Target, the phage transcriptional regulator AlpA from Methylocella: MSSPSAKTIAPLLDEVAVAALLGVSRACLRQWRVKGGGPEYVSVGRCVRYRESGVEAWLDARTRASTSQELRQ

Starting binder, a 125-residue nanobody: QVQLQESGGGTVQPGGSLKLSCSAAPELFLAIDNVGWFRQAPGQEREFVAGINLDRDSTYYADSVKGRFTISRDNAMNAVYLQMNSVKAEDTAVYYCAASLSEEFSRSPSKFSYWGQGTQVTVSS

Backbone model:
């Protein structure tokens, strides 16, 4: 078993938590939701939540584009 | 594509009632905390009428409309409403719906980034 500890679904993050994690304002997250370009989110009514994995994937895409080409430097 | 659209304007007699609607695009409605109604009569500056913070469910009113107007929301319809009761001649104006991504409520028009086209309300004797 390569990852036996990951059996539970992580709790969803609210907008305050994601803003704090990313070091951005809540308004910035909202602009991204209106215009695009931010982490994926889940909405039920006006309730907006983020999966931790979605935030991580969004960060990885930005990080890996700059890091993956310099593996042996 | 229209992000905010007012409707429900028209002519009403003094003492009558009218209900204005502000419909938001779904993506915008999910993002905004603050919605305000503003009005502008000819030759006047745009003035605050009523506002709502959709996260806290807090409401705000200009003194001139307190007790006569009620702001409300319908999340299923992505809409905010202004119920205008006991209308007076001085309520004649173009009414604008406006929205802000900011958490903090403001009565200043300059703090609102999204605006509808406006709907005319005319109180005629």
């Amino acid at each position: 078993m390569s990852s036996p500890s990951a059996k539970t679904i992580a709790p969803l993050l609210d907008e305050v938590a994601v803003a704090a994690l990313l070091g951005v304002s809540r308004a910035c997250l909202r602009q991204w939701r209106v215009k695009g370009g931010g982490p994926e989110y889940v909405s039920v009514g006006r309730c907006v939540r983020y999966r931790e994995s979605g935030v991580e994937a969004w960060l990885d895409a930005r990080t890996r584009a700059s890091t993956s080409q310099e593996l042996r430097q | 594509q229209v992000q905010l659209q007012e409707s429900g304007g028209g002519t009403v007699q003094p003492g009558g009632s009218l209900k204005l609607s502000c419909s938001a695009a779904p993506e915008l409605f999910l993002a905004i905390d603050n919605v305000g109604w503003f009005r502008q009569a000819p030759g006047q500056e745009r003035e605050f009428v009523a506002g709502i913070n959709l996260d806290r469910d807090s409401t705000y009113y200009a003194d001139s409309v307190k007790g006569r107007f009620t702001i409300s929301r319908d999340n299923a319809m992505n809409a905010v409403y202004l119920q205008m009761n006991s209308v007076k001649a001085e309520d004649t104006a173009v009414y604008y719906c406006a929205a802000s991504l900011s958490e903090e409520f403001s009565r200043s028009p300059s703090k609102f980034s999204y605006w509808g086209q406006g709907t005319q309300v005319t109180v005629s004797s």

The target site comprises helical residues Arg26, Ala27, Arg30, Gln31, Arg33, Val34 and Lys35, plus loop residues Gly45 and Arg46. Substitutions are always in the nanobody, which is numbered sequentially rather than by an antibody scheme. All structures and binding effects here are computed, not measured, and may be mistaken.

## Candidate 1

Problem: Does A31S/D33A/L101F help or harm the starting binder?

Solution: It helps, by prediction, and becomes the running best. In CDR3, Phe101 gives up leucine's backbone hydrogen bond to target Arg30 but extends its contact from target Arg30 and Gln31 to Ala27 and Val34. In CDR1, Ser31 adds hydrogen bonds to target Arg30 and Arg33. Ala33 loses aspartate's salt bridges to target Arg30 and Arg46, though binder Asp55 now pairs with Arg30. Broader nonpolar contact may outweigh the losses, but no substitution is tested alone.

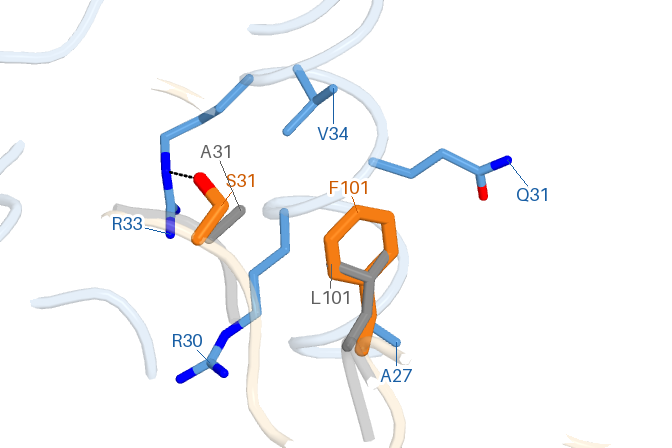
L101F and A31S near target Ala27, Arg30, Gln31, Arg33 and Val34, with old side chains gray, new ones orange and target residues blue. The close-ups each come from a single predicted structure, whose polar contacts are dashed; the text goes by what most predictions agree on, which may be fewer bonds.

## Candidate 2

Problem: Would L28F/D55Y/Y114D disrupt binding?

Solution: Yes, severely, the prediction suggests. No reliable complex emerges, so the new contacts are unknown. In the running best, Leu28 rests against target Val34, and Tyr114 grazes Val34 and Lys35. Tyrosine cannot replace the salt bridge from Asp55, in CDR2, to target Arg30, which may contribute.

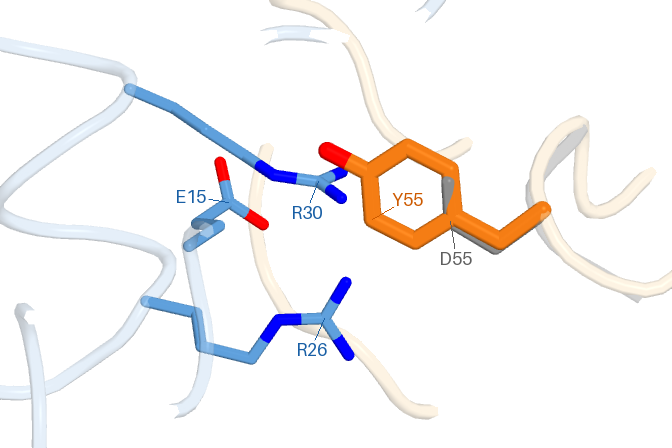
D55Y overlaid on the earlier pose, near target Glu15, Arg26 and Arg30.

## Candidate 3

Problem: Does L30N/I32L/S102E push affinity up or down?

Solution: Sharply up, as modelled, making this the running best. Leu30 lay against target Arg46 and Val48; Asn30 instead hydrogen-bonds to the backbone of target Gly45 while touching Arg46. Leu32 makes a backbone hydrogen bond to that arginine, which also gains contact with binder Leu54 and a salt bridge with Asp55. Glu102, like serine, only brushes target Ala27. A better grip on the target loop plausibly explains the joint gain.

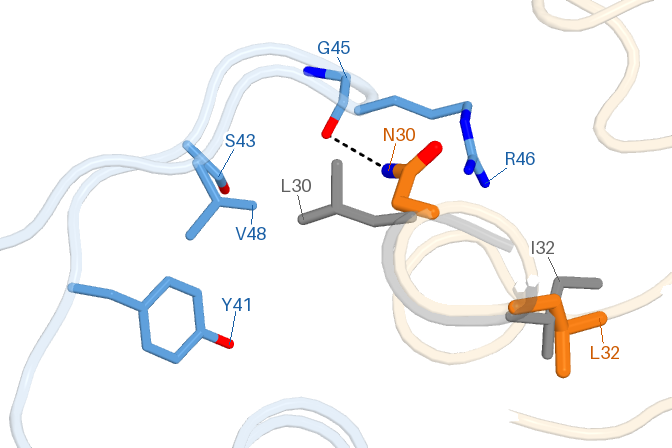
L30N and I32L near target Ser43, Gly45, Arg46 and Val48.

## Candidate 4

Problem: Is S31A/R56S helpful or harmful?

Solution: Neither, really, in the prediction, so the running best stays. Ala31 loses serine's hydrogen bond to target Arg33 but keeps its contact and backbone bond with target Arg30. Position 56 has no lasting target contact either way. The serine hydroxyl therefore seems dispensable.

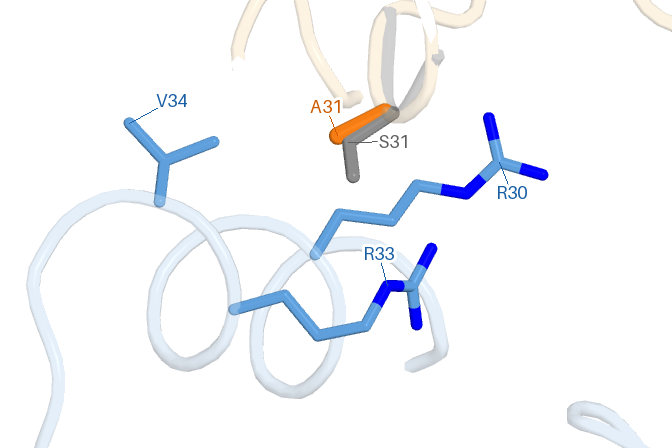
S31A near target Arg30, Arg33 and Val34.

## Candidate 5

Problem: Would L32V/L54I/D55S disturb binding?

Solution: Yes, predicted binding falls steeply, with no dependable placement on the target. All three original residues engage target Arg46. Serine removes the charge that pairs with both target Arg30 and Arg46, while valine and isoleucine branch nearer the backbone than leucine and might fit differently.

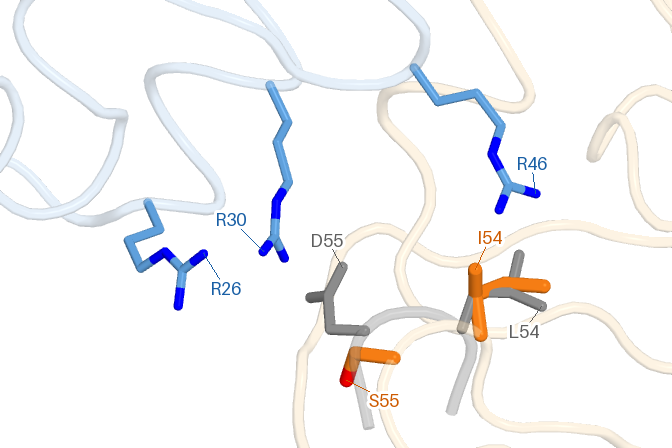
D55S and L54I near target Arg26, Arg30 and Arg46.

## Candidate 6

Problem: Which way does N30L/Y114H move affinity?

Solution: Down, by prediction. Leu30 returns to target Val48 and cannot make asparagine's hydrogen bond to target Gly45. Binder Phe29 and Leu32 also lose their backbone bonds to target Arg46, suggesting that Asn30 helps position CDR1. His114 gives up only a faint touch on target Lys35.

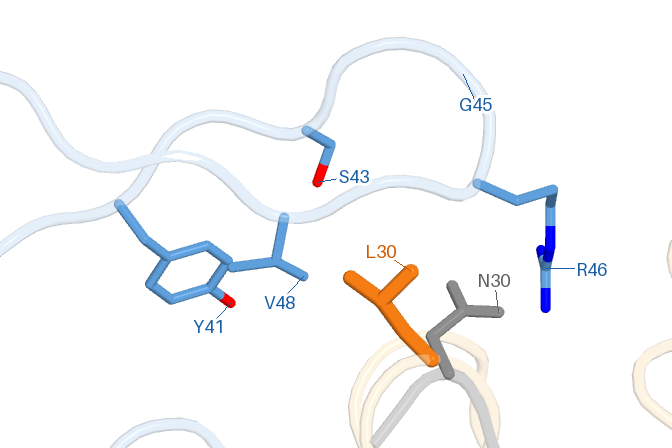
N30L near target Ser43, Gly45, Arg46 and Val48.

## Candidate 7

Problem: Does L54D/Y114E help or harm binding?

Solution: It harms modelled binding greatly. An acid might seem suited to these arginines, yet Asp54 abandons leucine's contact with target Arg46 and merely skims target Arg30. Glu114 finds no partner, and binder Asn30 releases target Gly45. Position 54 may need a nonpolar surface against the arginine.

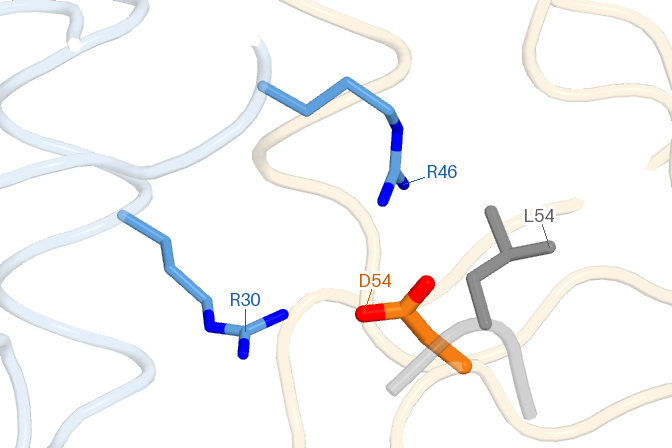
L54D near target Arg30 and Arg46.

## Candidate 8

Problem: Would F101Y/E103Y disrupt binding?

Solution: Yes, heavily, according to the prediction, which yields no trustworthy complex. Tyr101 adds a hydroxyl to the ring that covered target Ala27, Arg30, Gln31 and Val34. Tyr103 removes an acid lying against target Arg26. Crowding or lost charge complementarity could be responsible.

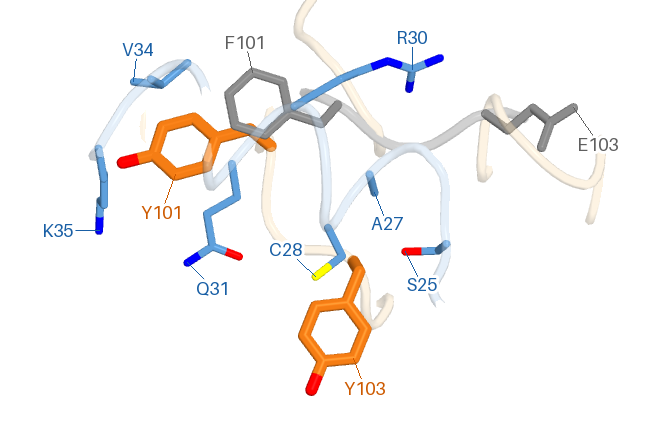
F101Y and E103Y near target Ala27, Arg30, Gln31 and Val34.

## Candidate 9

Problem: Does F29Q/L54I raise or lower affinity?

Solution: It lowers predicted affinity a great deal. Phe29 and Leu54 both engaged target Arg46, and neither replacement keeps a stable contact. Binder Asn30 shifts from target Gly45 to Arg33, and Asp55 picks up target Arg26. The binder appears to slip away from the target loop.

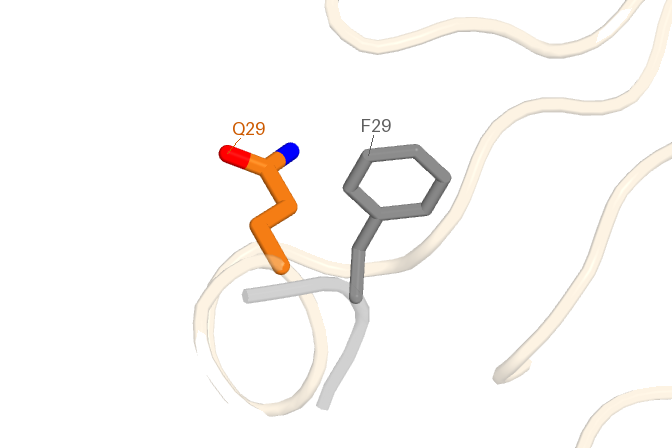
F29Q, with no target residue close enough to draw.

## Candidate 10

Problem: Is L28M/E102I/E103Q a help or a hindrance?

Solution: A major predicted hindrance, leaving the binding arrangement unresolved. Met28 replaces the leucine against target Val34, while Ile102 and Gln103 remove negative charges near target Ala27 and Arg26. Losing acids beside a basic helix is a plausible but unproven cause.

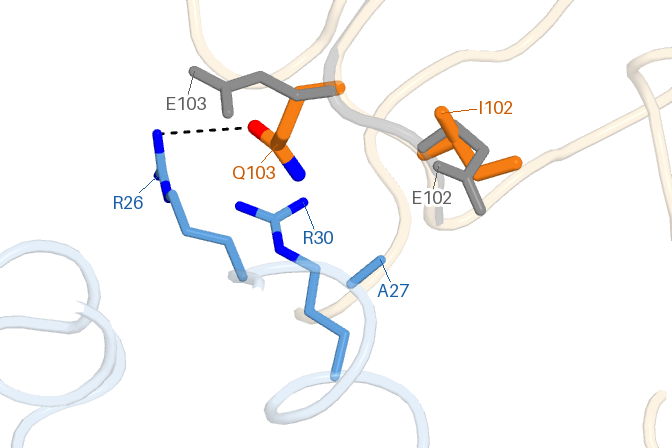
E103Q and E102I near target Arg26, Ala27 and Arg30.

## Candidate 11

Problem: Would N30Q/L54R/Y114F upset binding?

Solution: Yes, the computed loss is large. The longer Gln30 reaches target Ser43 and Val48 instead of Gly45. Arg54 replaces a nonpolar contact with positive charge near target Arg30 and Arg33, probably causing repulsion. Phe114 makes no persistent contact, and CDR1 loses backbone bonds to target Arg30 and Arg46.

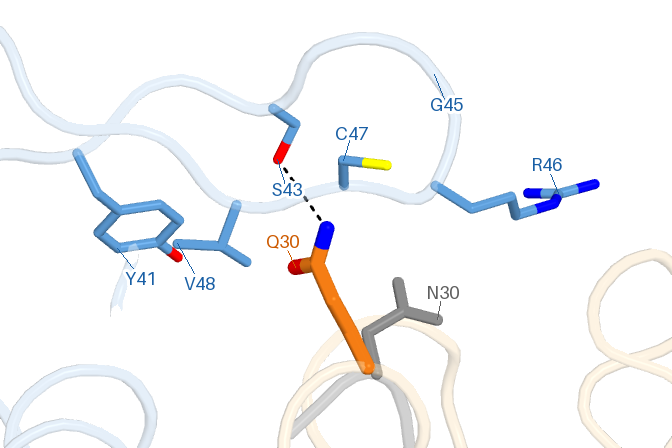
N30Q near target Ser43, Gly45, Arg46 and Val48.

## Candidate 12

Problem: Does N30P/L32I/F112Y send affinity up or down?

Solution: Down, as modelled. Pro30 has no hydrogen-bond donor for target Gly45 and only grazes the loop. Ile32 keeps the backbone bond to target Arg46, and position 112 stays out of steady contact. Losing asparagine is the likeliest explanation.

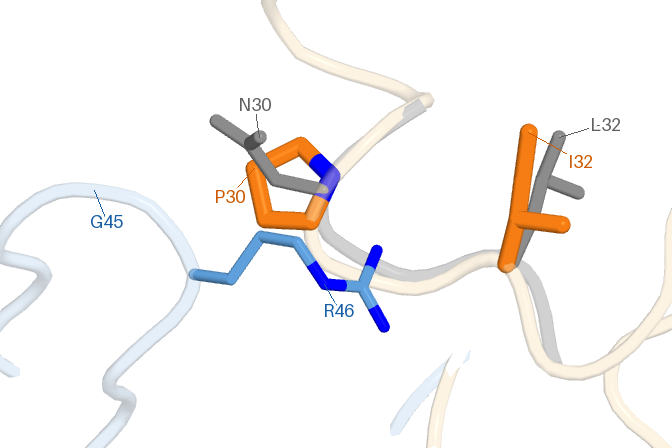
N30P and L32I near target Gly45 and Arg46.

## Candidate 13

Problem: Does S31G/L54I/D55L help or harm?

Solution: It does serious predicted harm, and no credible bound position emerges. Gly31 removes a side chain beside target Arg30 and may loosen CDR1. Ile54 reshapes a residue that touched target Arg46, and Leu55 cannot form salt bridges with either arginine. Their separate effects are unknown.

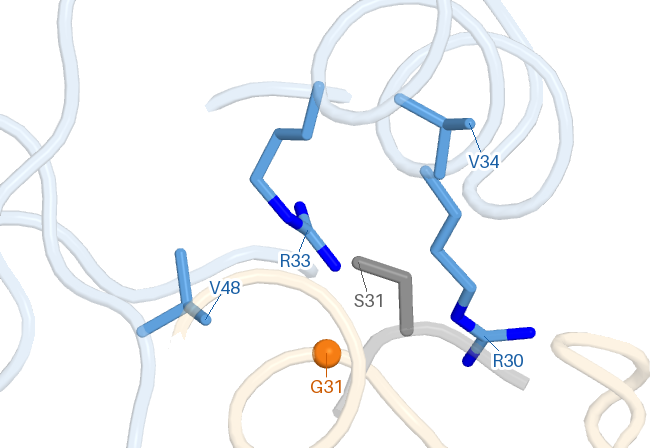
S31G near target Arg30, Arg33, Val34 and Val48.

## Candidate 14

Problem: Would N30K/S31A disrupt binding?

Solution: Yes, predicted binding weakens. Lys30 loses asparagine's hold on target Gly45 and finds no substitute, while binder Phe29, Leu32 and Leu54 release target Arg46. Ala31 still bonds to target Arg30 through its backbone. Since S31A appears tolerated in candidate 4, suspicion falls on lysine.

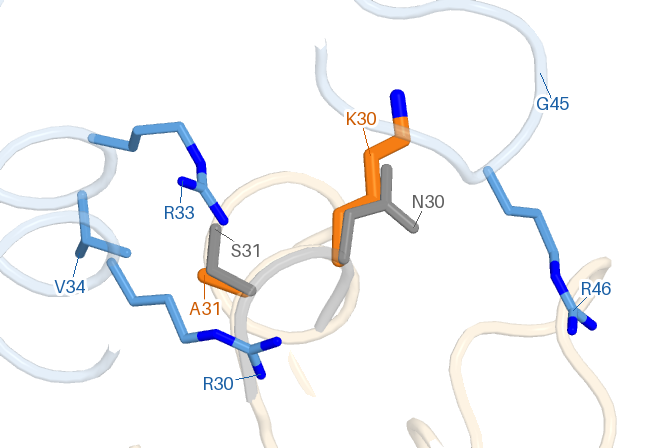
S31A and N30K near target Arg30, Arg33, Gly45 and Arg46.

## Candidate 15

Problem: Which way does F29D/L54D push affinity?

Solution: Far down, by prediction, with no convincing complex. Phe29 bonded to target Arg46 through its backbone, and Leu54 leaned against that arginine. Short, charged aspartates lack their nonpolar bulk, and charge attraction apparently cannot compensate.

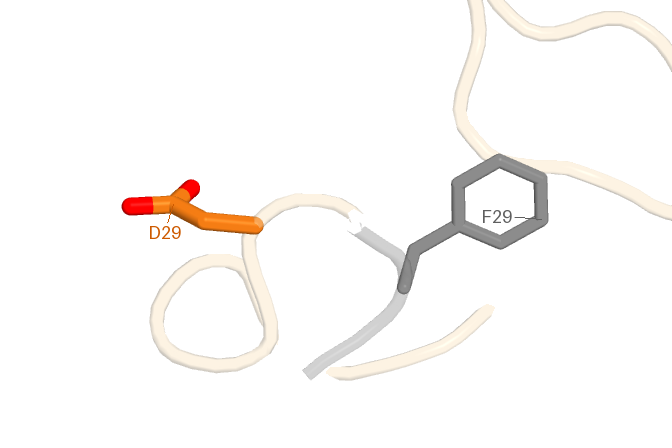
F29D overlaid on the earlier pose, with no target residue close enough to draw.

## Candidate 16

Problem: Is F29Y/E104K helpful or harmful?

Solution: Helpful, the prediction says, and it becomes the running best. Tyr29 keeps the backbone bond to target Arg46 and now also nestles against it, a natural pairing for an aromatic residue and arginine. Position 104 has no stable contact before or after. The contacts point to tyrosine, although lysine could act indirectly.

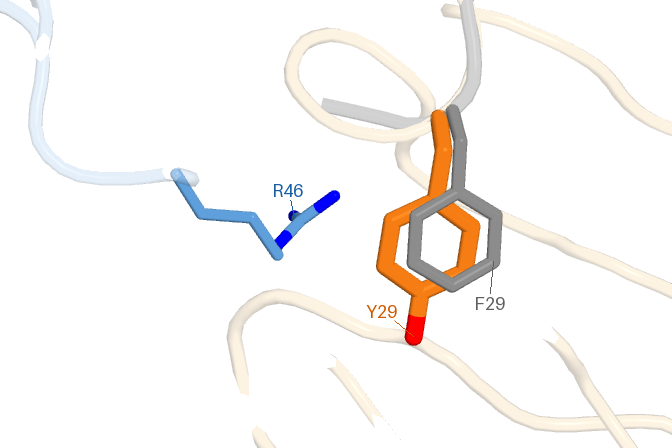
F29Y beside target Arg46.

## Candidate 17

Problem: Would S31R/L32F/F101L disrupt binding?

Solution: Yes, modelled binding drops drastically, and the binder cannot be placed reliably. Arg31 brings bulk and positive charge where serine met target Arg30 and Arg33. Phe32 enlarges a residue whose backbone bonded to target Arg30 and Arg46, while Leu101 removes the ring spanning the target helix. Any of these could contribute.

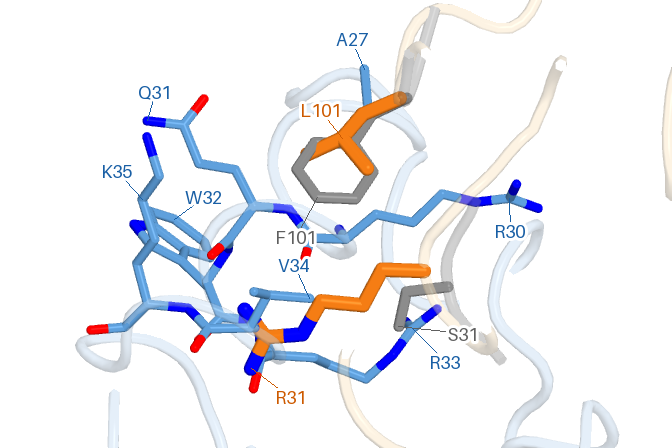
F101L and S31R overlaid on the earlier pose, near target Ala27, Arg30, Gln31, Arg33 and Val34.

## What the target wants

Candidate 16 is the best overall, carrying F29Y/L30N/A31S/I32L/D33A/L101F/S102E/E104K. Its predicted binding is far better than the starting binder's, with moderate confidence in the interface.

Its sequence: QVQLQESGGGTVQPGGSLKLSCSAAPELYNSLANVGWFRQAPGQEREFVAGINLDRDSTYYADSVKGRFTISRDNAMNAVYLQMNSVKAEDTAVYYCAASFEEKFSRSPSKFSYWGQGTQVTVSS

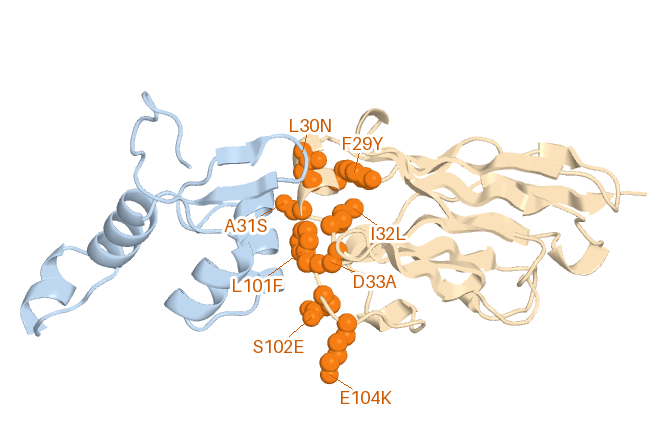
The whole final complex, with the target pale blue, the binder pale orange and side chains that differ from the start as orange spheres.

The predictions favor a binder that surrounds target Arg46 and Arg30. In CDR1, that means an aromatic residue at 29, asparagine at 30 to bond with the backbone of target Gly45, serine or alanine at 31, and leucine at 32 with its backbone bonded to both arginines. In CDR2, they favor nonpolar Leu54 against Arg46 and acidic Asp55 bridging Arg30 and Arg46. Along the target helix, they favor binder Phe101 across Ala27, Arg30, Gln31 and Val34, Leu28 against Val34, and Glu103 paired with Arg26.

They disfavor replacing binder Asn30, Leu54 or Asp55, putting glutamine or aspartate at 29, removing the acid at 103, and placing positive charge at 30, 31 or 54. Because every candidate combines substitutions, these preferences are inferences. Together they suggest that this basic site needs well-placed acids alongside nonpolar contacts and backbone hydrogen bonds.